# Antibody substitutions against a DUF4783 domain-containing protein

Target, a DUF4783 domain-containing protein from Bacteroidota: MHLIFSLMTAIALSIGVGEIPYAAIERGFETNNPSEIVKYGKEKILINVLGKEGAYSQSQAGLILKDFFTKNPGSKFDFYFKGKESSDGSFAIGNYASRGQEFRVTVHFKKLGSDYKIESLTIENS

Starting antibody Fv, numbered sequentially along each chain: VH: EVKLLESGGGLVQPGGSQKLSCAASGFTFSRHVMSWVRQAPGKGLEWIGEIAFEEGFANYTPSLKDKFIISRDNAKNTLYLQMSKVRSEDTALYYCARNRPRPIEYWGQGTTLTVSS VL: DIVMTQAAFSNPVTLGTSASISCRSSKSLVKSNGTTYLYWYLQKPGQSPQLLIYQASNRASGVPDRFSSSGSGTDFTLRISRVEAEDVGVYYCAQMLETPFTFGGGTKLEIK

This is the structural model for those sequences.
Amino acid sequence: MHLIFSLMTAIALSIGVGEIPYAAIERGFETNNPSEIVKYGKEKILINVLGKEGAYSQSQAGLILKDFFTKNPGSKFDFYFKGKESSDGSFAIGNYASRGQEFRVTVHFKKLGSDYKIESLTIENS
Amino acid sequence: EVKLLESGGGLVQPGGSQKLSCAASGFTFSRHVMSWVRQAPGKGLEWIGEIAFEEGFANYTPSLKDKFIISRDNAKNTLYLQMSKVRSEDTALYYCARNRPRPIEYWGQGTTLTVSS
Amino acid sequence: DIVMTQAAFSNPVTLGTSASISCRSSKSLVKSNGTTYLYWYLQKPGQSPQLLIYQASNRASGVPDRFSSSGSGTDFTLRISRVEAEDVGVYYCAQMLETPFTFGGGTKLEIK
């Protein structure tokens, strides 16, 4: 218990203010956990999942991702391109694998104050 | 089939500029991260940088960042490498490469840049 | 930057015997998800590099099973069983965990 708590605390400190939460978002995809992803979003997130496009609240975006993971379960994801951080934001591109299918995931980050928030998330067939 | 064809090499004077091109076919160019890699005569491989398919973001080997600009024209399926202030150490075979589905799996034949002494 | 270190030459090998090529990284190439971002390339004389092994242990399409890779987070070995004449060339290890991506200096495999 104490060791696990200490590790979680150390991870949180290492992520720190001003860092993009790549590892947390990767874990969200790897565990098919929408809430682990959308909690890093702006109040409204621009979503495009296989052509289903719109601006959604975190909870609505979570439901869209839940539906995607239900139809496309998987455990492998990695960001293979990470854009350089800037005052305007950044973006990253990842690959999500589900039962022999691969999906390209593009995430744009906006810098808001000292934190980076997900502004948009796109999932399309590779 | 995936094809990558570099061009634009040749002889350049020290301090000069050159722009290399890479024509791509056999895949959806606008959806792929692309890379440049070079190999000086008798030397190993050196990654120059990569460019994303949207908005033209590029990452570079830090020592090359101020000399080289990677760009792309998705309408023409073409990747570019703009080089400035070249020196003899920039003499190399320059490869164009595609970064998916596996990192740097598809390579062109290369084009040779020779910087005269 | 992550430095990848290889010896420039292997000892020349007899056809049909095994060869090993070593590679060392200055930093662990294992990501928190357990994936190891180590890659092996072969450049045959006069040719472009070709991918042999991706993510430390997976053979690329068309690569014979006599090629295998093993190792820990910083020390890696490419093993070639039953070396054939077509295996001649320079073998590069590479890391693609973080940019700038970096290659080892290459190890030349020679046949006696």

All structures here are predicted, and every verdict on binding is computed from them rather than measured.

## Heavy-chain R31T/F57K, light-chain Y37E

How does this variant compare with the starting design, the first reference?

Prediction: It is far less likely to bind, by the model, and has no reliable pose. In the reference, heavy-chain Arg31 forms a salt bridge with target Glu124, and Phe57 packs against target Phe81 and Phe91. Threonine cannot form that bridge, and lysine brings charge to an aromatic patch. Light-chain Glu37 may also repel target Asp78.

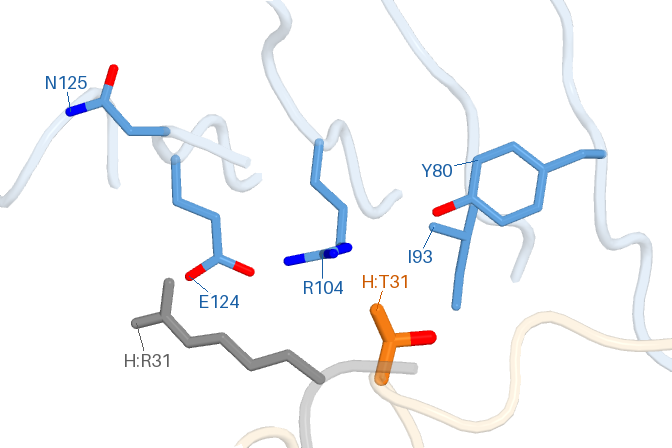
Heavy-chain R31T near target Arg104, Glu124 and Asn125, with the old side chain gray, the new one orange and target residues blue. Each close-up shows one of several predicted models, with close polar atoms joined by dashes; the text goes by what most predictions agree on, which may be fewer bonds.

## Heavy-chain R31Y, light-chain N33K

What follows from tyrosine in CDR-H1 and lysine in CDR-L1?

Prediction: The modelled interaction gets weaker. Heavy-chain Tyr31 still lies against target Arg104, without arginine's like charge, but loses the Glu124 salt bridge and a hydrogen bond to the Asn125 backbone. Light-chain Lys33 only packs against target Glu30, where asparagine made a hydrogen bond. These polar losses probably outweigh the packing heavy-chain Pro101 gains on target Tyr80.

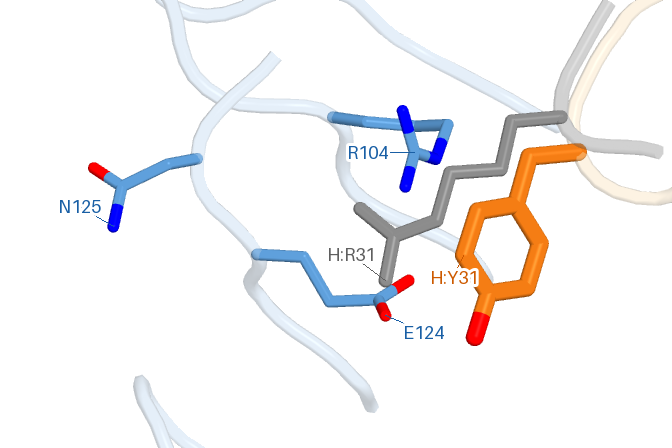
Heavy-chain R31Y with target Arg104, Glu124 and Asn125.

## Heavy-chain A52P/F53Y/R100Y, light-chain K31T

How does the design respond to these four substitutions?

Prediction: The calculation strongly disfavors them and finds no dependable pose. Proline may distort CDR-H2, where heavy-chain Ala52 sits against target Phe81 and Phe91, and Phe53 against Ile93 and Arg104. The variant also replaces heavy-chain Arg100, which touches target Tyr80 and Asn95, and light-chain Lys31, which pairs with target Glu26.

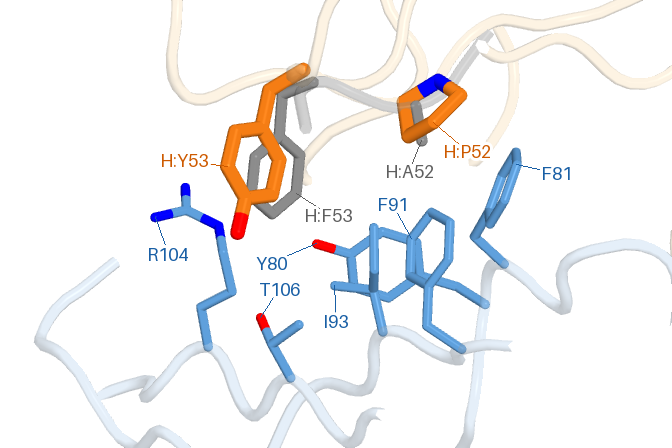
Heavy-chain A52P/F53Y overlaid on the reference pose, near target Phe81, Phe91, Ile93 and Arg104.

## Heavy-chain V33A/E50P/N59E

What happens with alanine, proline and glutamate at these positions?

Prediction: Binding becomes much less likely in the model, which cannot place the antibody confidently. Heavy-chain Val33 and Glu50 both contact target Phe81 in the reference, while Asn59 hydrogen-bonds to the target's Lys82 backbone. Alanine offers less surface, proline may disturb the strand, and glutamate lacks asparagine's hydrogen-bond donor.

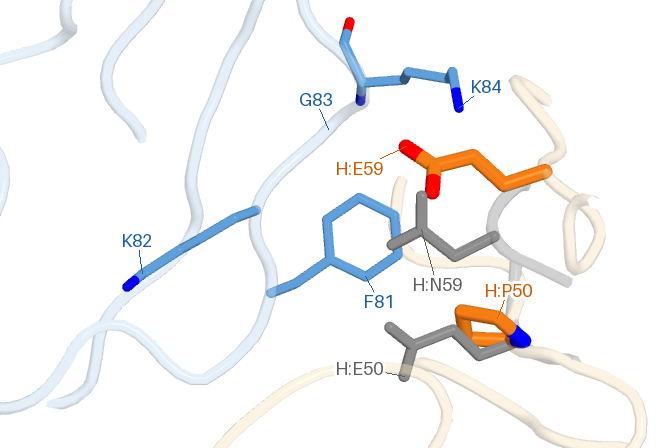
Heavy-chain E50P/N59E overlaid on the reference pose, near target Phe81 and Lys82.

## Heavy-chain F57V/P101H

What is the effect of valine in CDR-H2 and histidine in CDR-H3?

Prediction: The modelled interaction strengthens, making this variant the reference. Heavy-chain Val57 still meets target Phe81 and Phe91, so a ring seems unnecessary there. Heavy-chain Pro101 only grazed target Glu102, whereas His101 packs against Tyr80 and Asn95. Heavy-chain Arg100 leaves target Tyr80, and Asn59 gains contact with target Phe81.

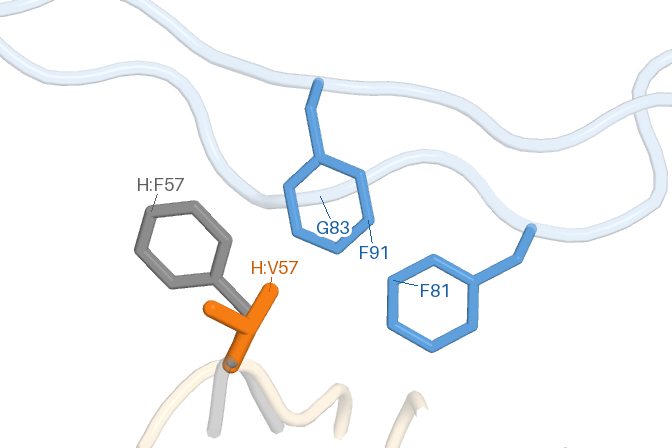
Heavy-chain F57V with target Phe81, Gly83 and Phe91.

## Heavy-chain R31E/F53W/N59W

How do a charge reversal and two tryptophans fare?

Prediction: This variant is heavily disfavored by the calculation, with no trustworthy pose. Heavy-chain Glu31 could complement target Arg104 but could also repel Glu124, arginine's partner. Tryptophan may be too bulky at heavy-chain 53, against target Ile93, or at 59, beside target Phe81 and Lys82.

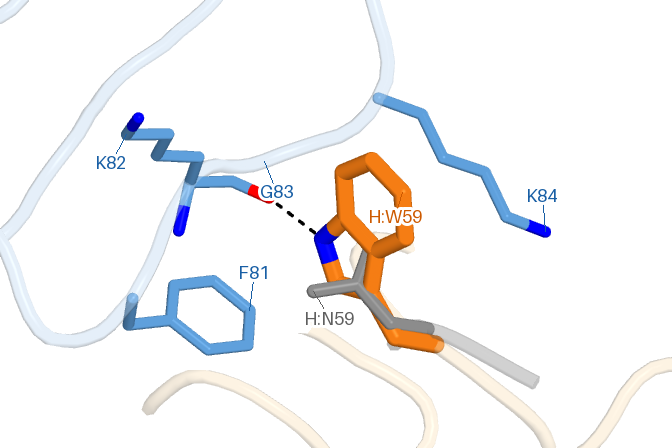
Heavy-chain N59W with target Phe81, Lys82, Gly83 and Lys84.

## Heavy-chain H32Y/H101G, light-chain Y37F

What comes of replacing two histidines and removing a hydroxyl?

Prediction: The modelled interaction is essentially unchanged, and the reference stays. Heavy-chain Gly101 gives up histidine's packing on target Tyr80 and Asn95, and light-chain Phe37 touches target Asp78 without tyrosine's hydrogen bond. Heavy-chain 32 makes no steady contact either way. New packing between heavy-chain Glu54 and target Phe91 may compensate, or the lost contacts may be dispensable.

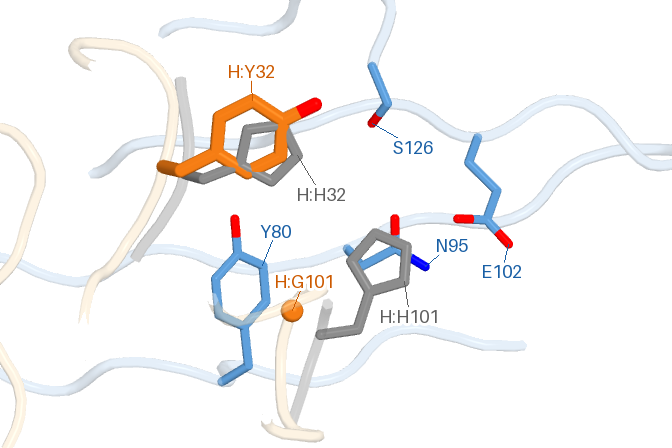
Heavy-chain H32Y/H101G near target Tyr80, Asn95 and Glu102.

## Heavy-chain A52S/F53Y/E54I

What do three adjacent CDR-H2 substitutions do?

Prediction: The variant is more likely to bind, by the model, and becomes the reference. Heavy-chain Ser52 stays against target Phe81 and Phe91. Tyr53 keeps its packing and adds a hydrogen bond to target Arg104, while Ile54 covers target Phe91 and Ile93, a hydrophobic surface where glutamate made little contact. Either gain could offset heavy-chain Asn59 losing its packing on target Phe81.

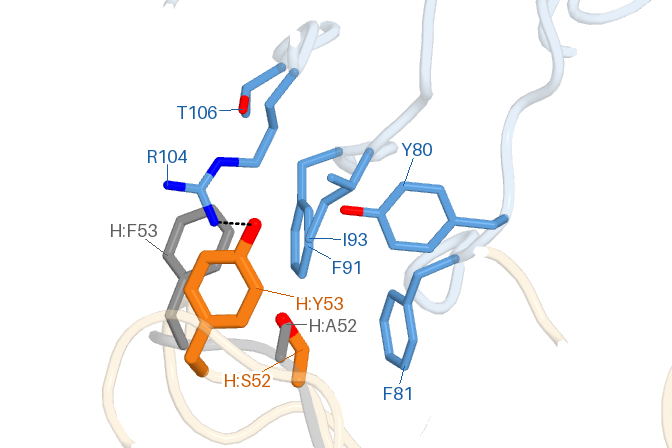
Heavy-chain A52S/F53Y with target Phe81, Phe91, Ile93 and Arg104.

## Heavy-chain R31K/Y53Q/R100S

How do lysine, glutamine and serine compare with the residues they replace?

Prediction: The calculation disfavors them by a wide margin and yields no convincing pose. Heavy-chain Lys31 keeps the charge but may not reproduce arginine's contacts with target Arg104 and Asn125. Gln53 lacks the ring that lay against target Ile93 and Arg104. Heavy-chain Arg100 only brushed target Glu102, so its replacement removes little direct contact.

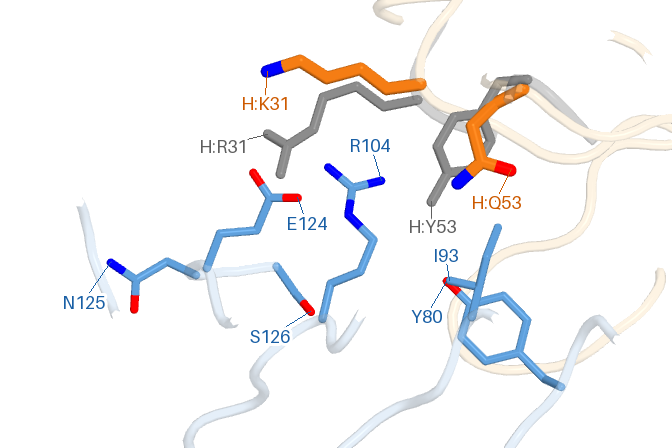
Heavy-chain R31K/Y53Q overlaid on the reference pose, near target Ile93, Arg104, Glu124 and Asn125.

## Heavy-chain Y53H/V57P/N59S

What results from this set of substitutions in CDR-H2?

Prediction: The modelled chance of binding falls sharply, and the pose is uncertain. Histidine at heavy-chain 53 and serine at 59 may be too short to keep the hydrogen bonds to target Arg104 and the Lys82 backbone. Proline at 57 could reshape the loop over target Phe81 and Phe91.

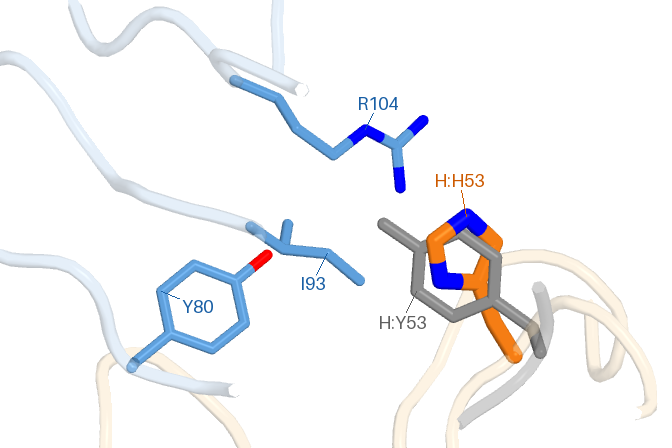
Heavy-chain Y53H overlaid on the reference pose, near target Tyr80, Ile93 and Arg104.

## Heavy-chain E55N/R100K/P103D, light-chain F101Y

What is the effect of these substitutions at the interface's edge?

Prediction: The calculation favors this variant, which is now the reference. Heavy-chain Asn55 loses glutamate's packing on target Phe91, Lys100 and Asp103 make no steady contact, and light-chain Tyr101 only skims target Tyr80. Light-chain Asn33 also loses its bond to target Glu30, and Tyr37 its packing on target Asp78. The contacts do not explain the gain.

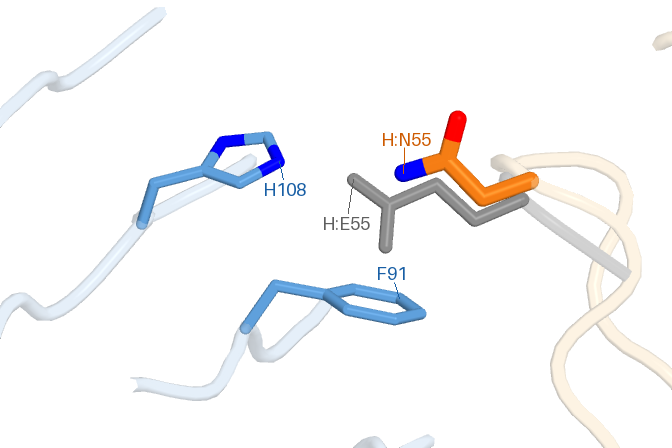
Heavy-chain E55N near target Phe91 and His108.

## Heavy-chain I104L/E105D, light-chain T99L

How do these CDR-H3 and CDR-L3 substitutions affect the design?

Prediction: The modelled interaction gets stronger, and the variant takes over as the reference. None of these positions steadily touches the target, before or after. Light-chain Thr35 gains a hydrogen bond to target Lys76, suggesting an indirect effect on how the loops sit.

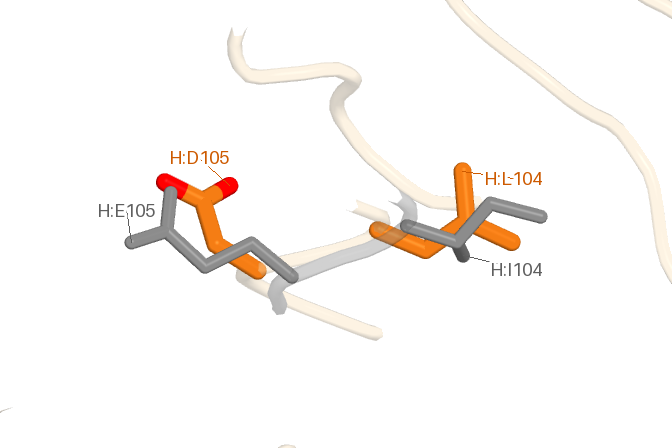
Heavy-chain I104L/E105D, with no target residue close enough to draw.

## Heavy-chain V33W/Y53E/H101I

What happens when each heavy-chain CDR takes a substitution?

Prediction: The variant is much less likely to bind, by the model, and lacks a credible pose. Heavy-chain Trp33 may crowd target Phe81, where valine fits. Glu53 could attract target Arg104 but removes the ring from Ile93. Ile101 cannot make histidine's hydrogen bond to target Asn95, although glycine's showing in an earlier variant argues against that loss being decisive.

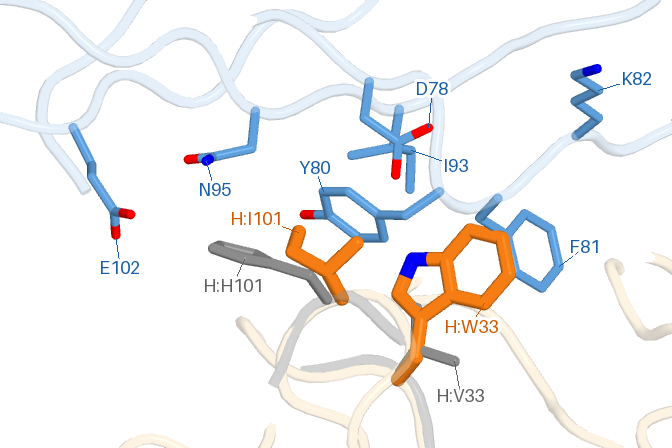
Heavy-chain V33W/H101I overlaid on the reference pose, near target Tyr80, Phe81 and Asn95.

## Heavy-chain N55Y, light-chain K31H/Y101I

How does this combination compare with the reference?

Prediction: It is strongly disfavored by the calculation, with no well-defined pose. Light-chain Lys31 forms salt bridges with target Glu26 and Asp78, which a shorter, mostly neutral histidine would struggle to keep. This seems the likeliest cause, since heavy-chain Asn55 and light-chain Tyr101 only graze target Glu85 and Tyr80, respectively.

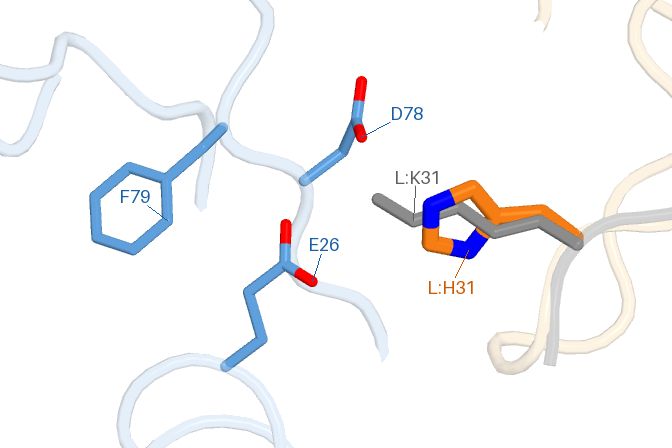
Light-chain K31H overlaid on the reference pose, near target Glu26, Asp78 and Phe79.

## Heavy-chain S52Q/V57D/R102S

What do glutamine, aspartate and serine do here?

Prediction: Binding is far less likely in the model, and no reliable pose emerges. Heavy-chain Gln52 may overfill serine's space against target Phe81 and Phe91. Asp57 puts negative charge where valine packs against target Gly83, Lys84, Glu85 and Phe91. Ser102 forfeits arginine's salt bridge to target Asp78 and probably its contacts with Phe79 and Tyr80.

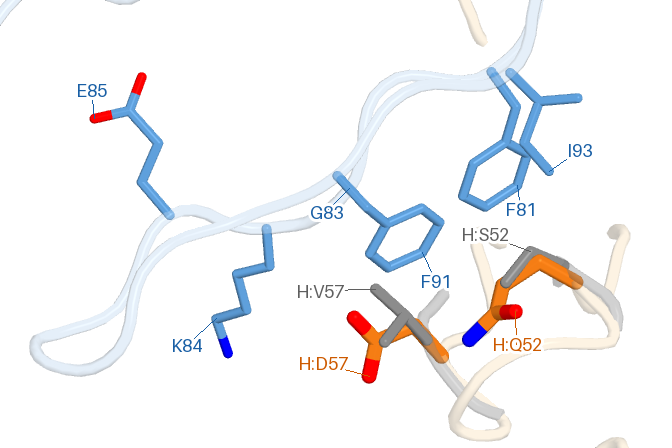
Heavy-chain S52Q/V57D with target Phe81, Glu85, Phe91 and Ile93.

## What the predictions favor

The best design carries heavy-chain A52S/F53Y/E54I/E55N/F57V/R100K/P101H/P103D/I104L/E105D and light-chain T99L/F101Y. Its interface is confidently modelled, and it is predicted to be far more likely to bind than the starting design.

Final sequence: VH: EVKLLESGGGLVQPGGSQKLSCAASGFTFSRHVMSWVRQAPGKGLEWIGEISYINGVANYTPSLKDKFIISRDNAKNTLYLQMSKVRSEDTALYYCARNKHRDLDYWGQGTTLTVSS VL: DIVMTQAAFSNPVTLGTSASISCRSSKSLVKSNGTTYLYWYLQKPGQSPQLLIYQASNRASGVPDRFSSSGSGTDFTLRISRVEAEDVGVYYCAQMLELPYTFGGGTKLEIK

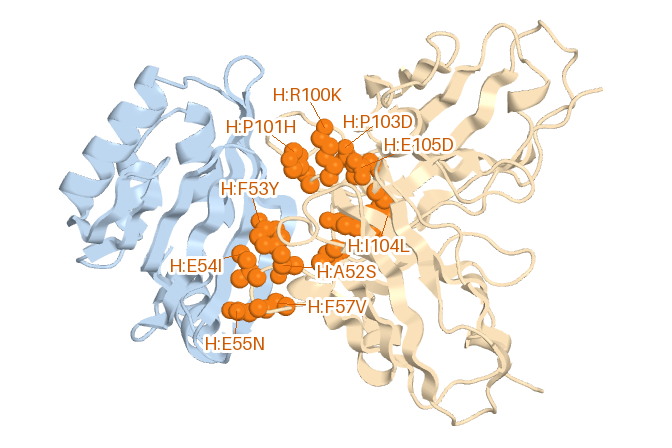
The final complex, with the target pale blue, the antibody pale orange and side chains that differ from the start as orange spheres.

Because substitutions always came in groups, each preference is an inference. Over the target's exposed strand residues Phe81, Phe91 and Ile93, the predictions favor compact, uncharged packing: heavy-chain Val33 and Val57, a small residue at 52, and a hydrophobic one at 54. Heavy-chain Tyr53 covers target Ile93 and hydrogen-bonds to Arg104. Heavy-chain His101 suits target Tyr80 and Asn95, though it appears replaceable.

Around this patch, the predictions favor long basic side chains: heavy-chain Arg31 for target Glu124, heavy-chain Arg102 for target Asp78, and light-chain Lys31 for target Glu26 and Asp78. Heavy-chain Asn59 and light-chain Thr35 and Tyr37 add hydrogen bonds to the target's Lys82 backbone, Lys76 and Asp78, respectively.

The calculation disfavors variants that replace those basic residues or, in the heavy chain, put proline at 50, 52 or 57, charge at 57, tryptophan at 33, 53 or 59, or anything tried at 53 other than phenylalanine or tyrosine.